Reshaping a minibinder against a Spirurina kinase

The starting design is a helical minibinder of 71 residues that rests its first two helices against a kinase from Spirurina.

Target: MADEQTSSAAVQLPTSYEWYREQIAGHHPSVVTNGVHQIGLIKEIGSETLLKPVQEGVRGVCEVAFYSSLKHLNDENDVLTRFAVFVPKFYGLKTLRVGRKEMEFIVMEDLAYRYKCPCIMDIKMGRVTYDPSATKAKRLSEAIKYPEQETLGFRLTGYRMRFGHNENDLRIRDKQWGRSRNLENVVDAFREFLSGRLMEKSLVAEQTLEQLYKLRKWFNSQRVYHFYASSILLAYEACVERPPNVLIKLIDFSHVFPANGAIDDNYLFGLNNVINIVEKYRDSFDSESYRIVLSSGIN

Starting binder: MNYKEVAEDVMRVIERQFREGKIDPAAFEYALRRMKLLIKHSRSSSEKREFQKEMKKYLKRLEKEEKKEKK

Binder V10, V13, I14, A31 and M35 cover a hydrophobic patch around target V61, V64 and A65. Polar contacts surround it: binder R12 and R16 pair with target E104, while binder Q17 and R34 hydrogen-bond to the target's backbone. All structures and binding outcomes here are computed predictions, not measurements.

The first mutant swaps Q to K at position 17, where the glutamine hydrogen-bonds to the backbone of target Q55 and G57 and leans on E56. Predicted affinity falls, and no reliable pose emerges. Lysine probably cannot reproduce the amide's hydrogen-bonding geometry.

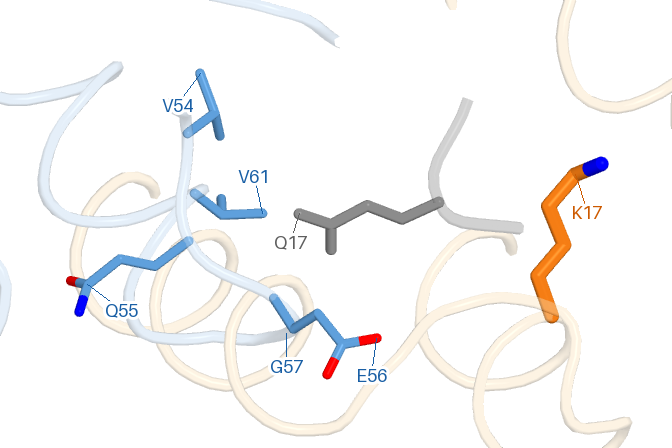
Q to K at position 17, laid onto the earlier pose near target Q55, E56 and G57, with the old side chain gray, the new one orange and target residues blue. Each close-up shows one of several predicted models, with close polar atoms joined by dashes; a bond that most other predictions lack is treated as absent in the text.

Next come D to M at position 9 and K to I at position 22. The aspartate hydrogen-bonds to target S68 and touches L93; the lysine forms a salt bridge with target E56. This mutant is expected to be a weaker binder, and its placement is uncertain. Either lost polar contact could be responsible.

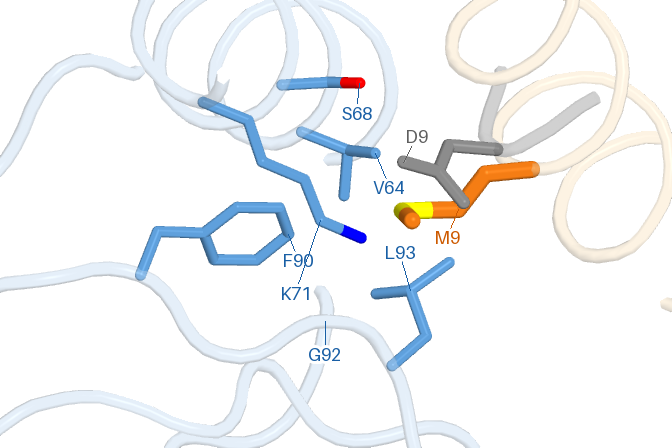
D to M at position 9, laid onto the earlier pose near target S68 and L93.

R to V at position 12 is paired with I to N at position 23. The arginine touches target L93, hydrogen-bonds to T95 and pairs with E104, while the isoleucine only grazes target V61. Predicted affinity drops, with no dependable pose. Losing the arginine's reach and charge seems the likelier cause, though neither swap is tested alone.

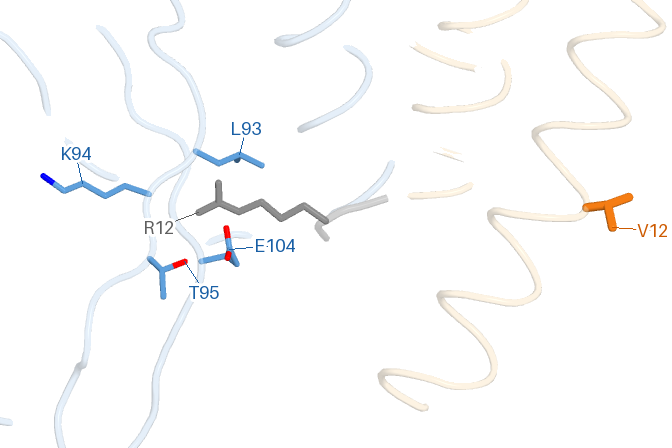
R to V at position 12, laid onto the earlier pose near target L93, T95 and E104.

Another mutant combines M to I at position 1 with E to Q at position 5. The methionine rests on target S69, and the glutamate hydrogen-bonds to target H72. Predicted affinity holds about level, so the start remains the running best. Binder I1 keeps the S69 contact and adds a backbone hydrogen bond to target N74, while Q5 touches the histidine without bonding. The changes may offset each other.

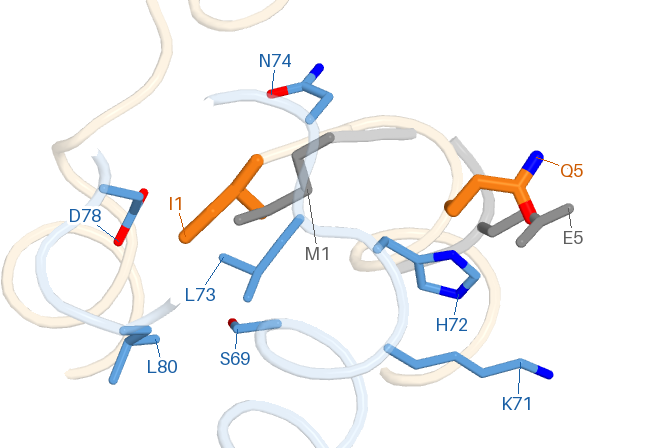
M to I at position 1 and E to Q at position 5, near target S69, H72 and N74.

K to V at position 60 alters a third-helix residue with no lasting target contact. Modelled binding is essentially unchanged. The valine also stays clear of the target, which may explain the indifference, and the swap is not kept.

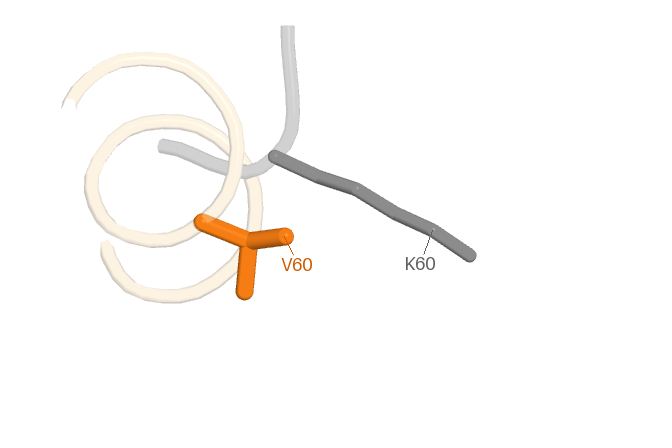
K to V at position 60, with no target residue close enough to draw.

Q to L at position 17 comes with R to N at position 43, replacing the glutamine bonded to target Q55 and G57 and an arginine paired with target D75. Predicted affinity falls, and the binder's position is unresolved. Leucine's side chain cannot hydrogen-bond and asparagine has no charge, so both may contribute.

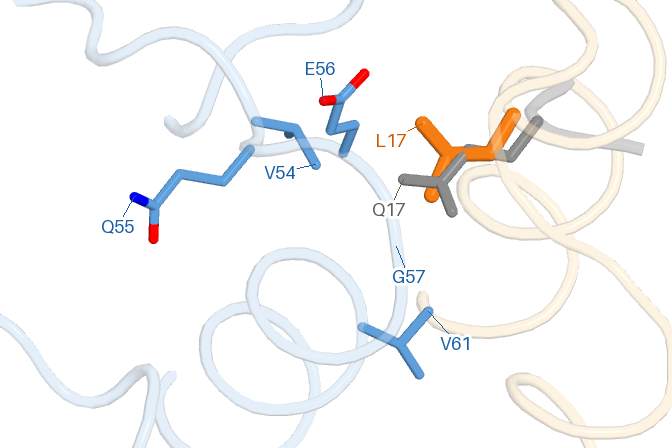
Q to L at position 17, near target Q55, E56 and G57.

The next swaps are K to T at position 22 and L to I at position 38. The lysine pairs with target E56, and the leucine lies against target Y225. A weaker binder is expected, with no trustworthy pose. Threonine gives up the charge, and isoleucine's earlier branching may fit the tyrosine less well.

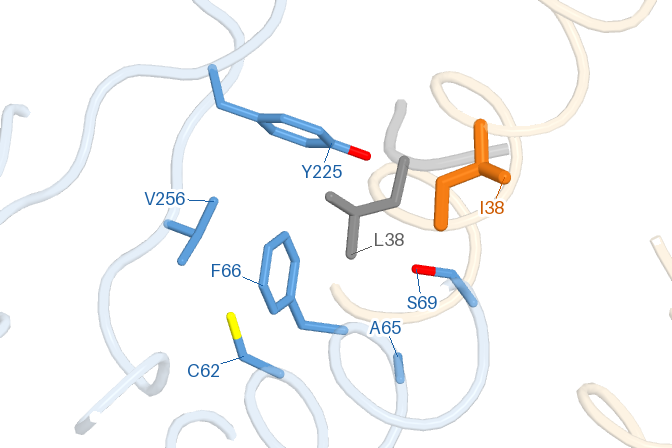
L to I at position 38, near target F66 and Y225.

V to F at position 13 changes a residue nestled against target V54 and V64. Predicted affinity declines, and the model finds no convincing placement. The aromatic ring is probably too bulky for a space that suits valine.

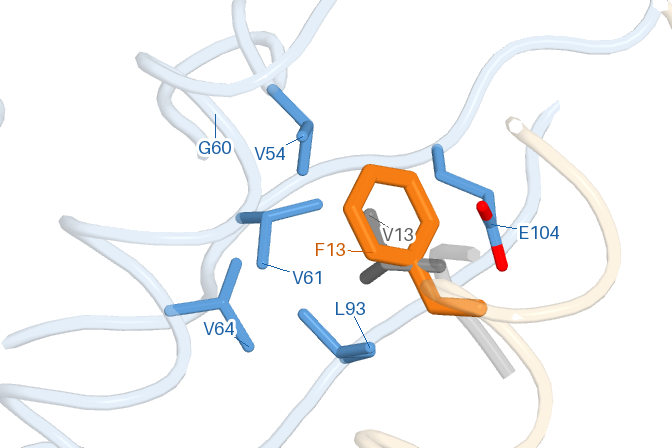
V to F at position 13, near target V54, V64 and L93.

V to D at position 6 and L to E at position 37 replace residues touching target S68 and P258, respectively. The mutant is expected to bind more weakly, and its pose is uncertain. Both swaps put a charge where a nonpolar side chain sat, and stripping water from either carboxylate could be costly.

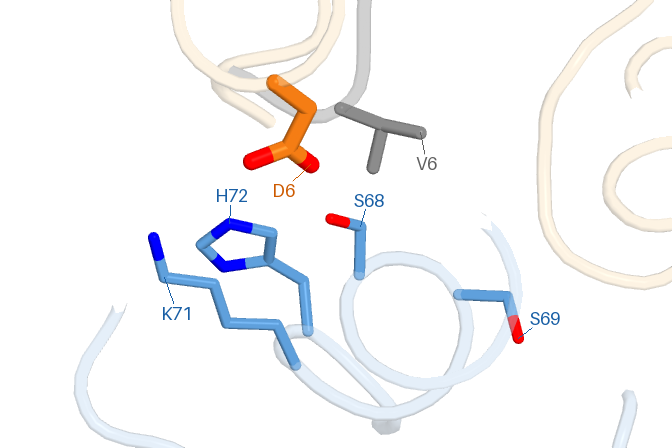
V to D at position 6, near target S68 and H72.

E to Q at position 5 returns, now with K to R at position 67. The glutamate hydrogen-bonds to target H72; the lysine has no persistent partner on the target. Predicted affinity rises, and both swaps enter the running best. Binder Q5 touches the histidine without the bond, and R67 stays off the interface. These contacts do not explain the gain, and neither swap can take sole credit.

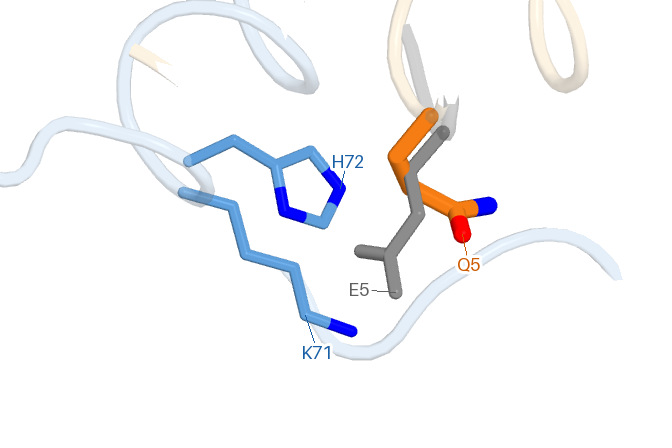
E to Q at position 5, near target K71 and H72.

On that background, I to V at position 14 changes a residue lying against target V61. Predicted affinity rises sharply, making this mutant the running best. The valine keeps that contact, but others shift. Binder M35 gains target C62 and F66 and a backbone hydrogen bond to Y225, while binder L37 and L38 leave target P258 and Y225. Removing a single carbon plausibly lets the second helix settle more snugly.

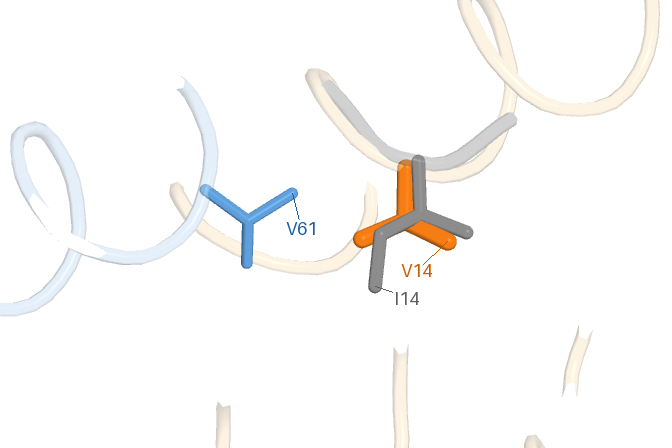
I to V at position 14, beside target V61.

M to L at position 55 alters a third-helix residue away from the interface. The result is expected to be a much weaker binder. Leucine makes no lasting target contact either, yet binder M35 loses its new contacts, even as K22 regains a salt bridge with target E56. The branched side chain may repack the binder and displace its second helix.

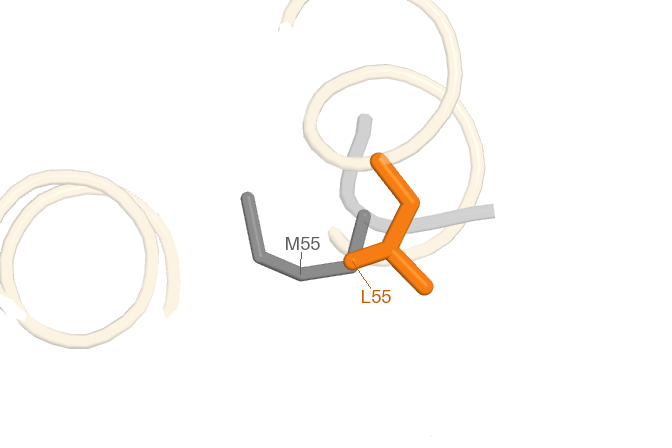
M to L at position 55, with no target residue close enough to draw.

A to G at position 31 is combined with K to P at position 48. The alanine touches target V61, while the lysine sits off the interface. Predicted affinity falls steeply. Binder G31 only brushes target V58, and binder V13, Y30 and R34 lose target L93, V58 and C62, respectively, despite gains at binder K22 and L38. Glycine and proline can both destabilize helices, so either may be responsible.

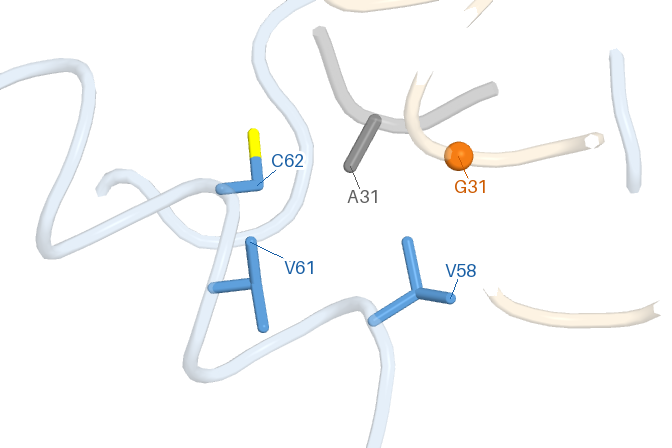
A to G at position 31, near target V58, V61 and C62.

V to T at position 10 changes a residue resting on target A65. Modelled affinity falls. Threonine has nearly the same shape and keeps the contact, so the likely cost is placing its hydroxyl in a hydrophobic patch.

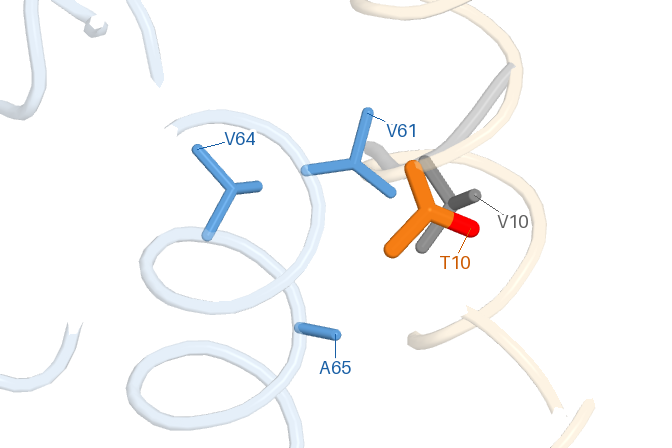
V to T at position 10, near target V61, V64 and A65.

Y to I at position 58 replaces a third-helix tyrosine that has no regular contact with the target. A weaker binder is predicted. The isoleucine also stays off the interface, but binder A31 loses target V61 and binder M35 loses target C62 and F66, while binder F28, L37 and H41 gain contacts. The tyrosine may help position the second helix from within.

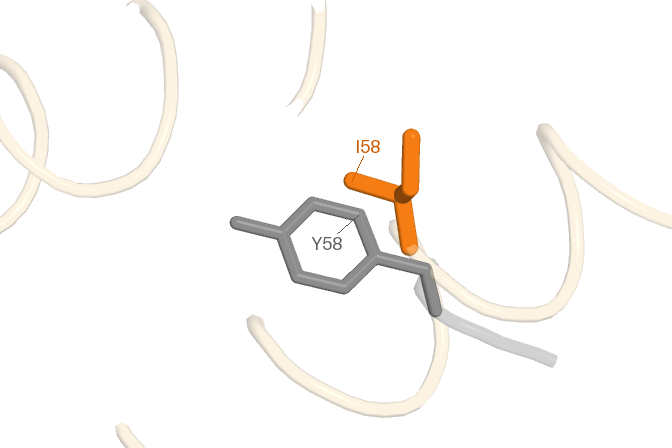
Y to I at position 58, with no target residue close enough to draw.

K to P at position 48 now accompanies R to E at position 49; neither old residue steadily touches the target. Predicted affinity drops sharply. The new residues remain off the interface, but binder A31 loses target V61, and binder M35 moves there from target C62 and F66. Proline appears in both large losses involving position 48, suggesting backbone distortion, although the charge reversal could also matter.

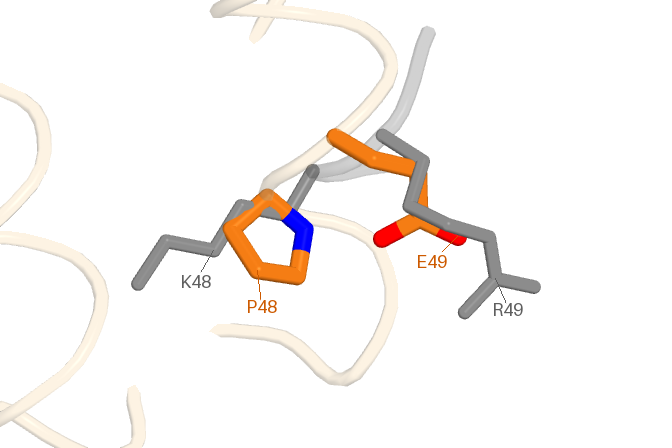
K to P at position 48 and R to E at position 49, with the old binder laid onto the new pose and no target residue close enough to draw.

Q to R at position 17 replaces the amide bonded to the backbone of target Q55 and G57. This mutant is expected to be a far weaker binder, and no reliable pose is found. As with lysine, a positive charge near target E56 apparently cannot substitute for glutamine's fit.

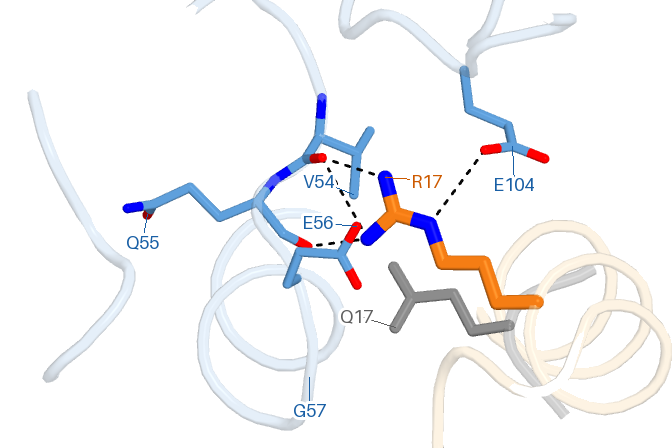
Q to R at position 17, near target Q55, E56 and G57.

The best design overall carries E to Q at position 5, I to V at position 14 and K to R at position 67, and its predicted affinity is far above the start's.

Final binder: MNYKQVAEDVMRVVERQFREGKIDPAAFEYALRRMKLLIKHSRSSSEKREFQKEMKKYLKRLEKEERKEKK

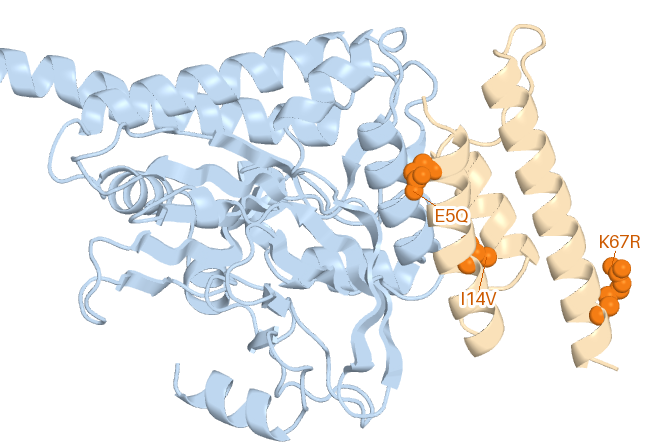
The final complex, with the target pale blue, the binder pale orange and side chains that differ from the start as orange spheres.

Against this target, the predictions favor compact nonpolar side chains over target V61, V64 and A65: valines at binder positions 10, 13 and 14, and probably alanine at 31. Binder M35 reaching target C62 and F66 accompanies the largest gain. Around that core, they favor glutamine at position 17 for the backbone of target Q55 and G57. The best model also retains binder D9 against target S68, binder R12 and R16 against target E104, and binder R34 against the backbone of target S254 and V256, though none is tested alone.

The predictions disfavor aromatic bulk at position 13, a hydroxyl at 10 and positive charge at 17. Paired swaps also caution against acids at 6 and 37, glycine at 31 and proline at 48. Binder M55 and Y58 are best kept, since even residues off the interface appear to shape how the binding face meets the target.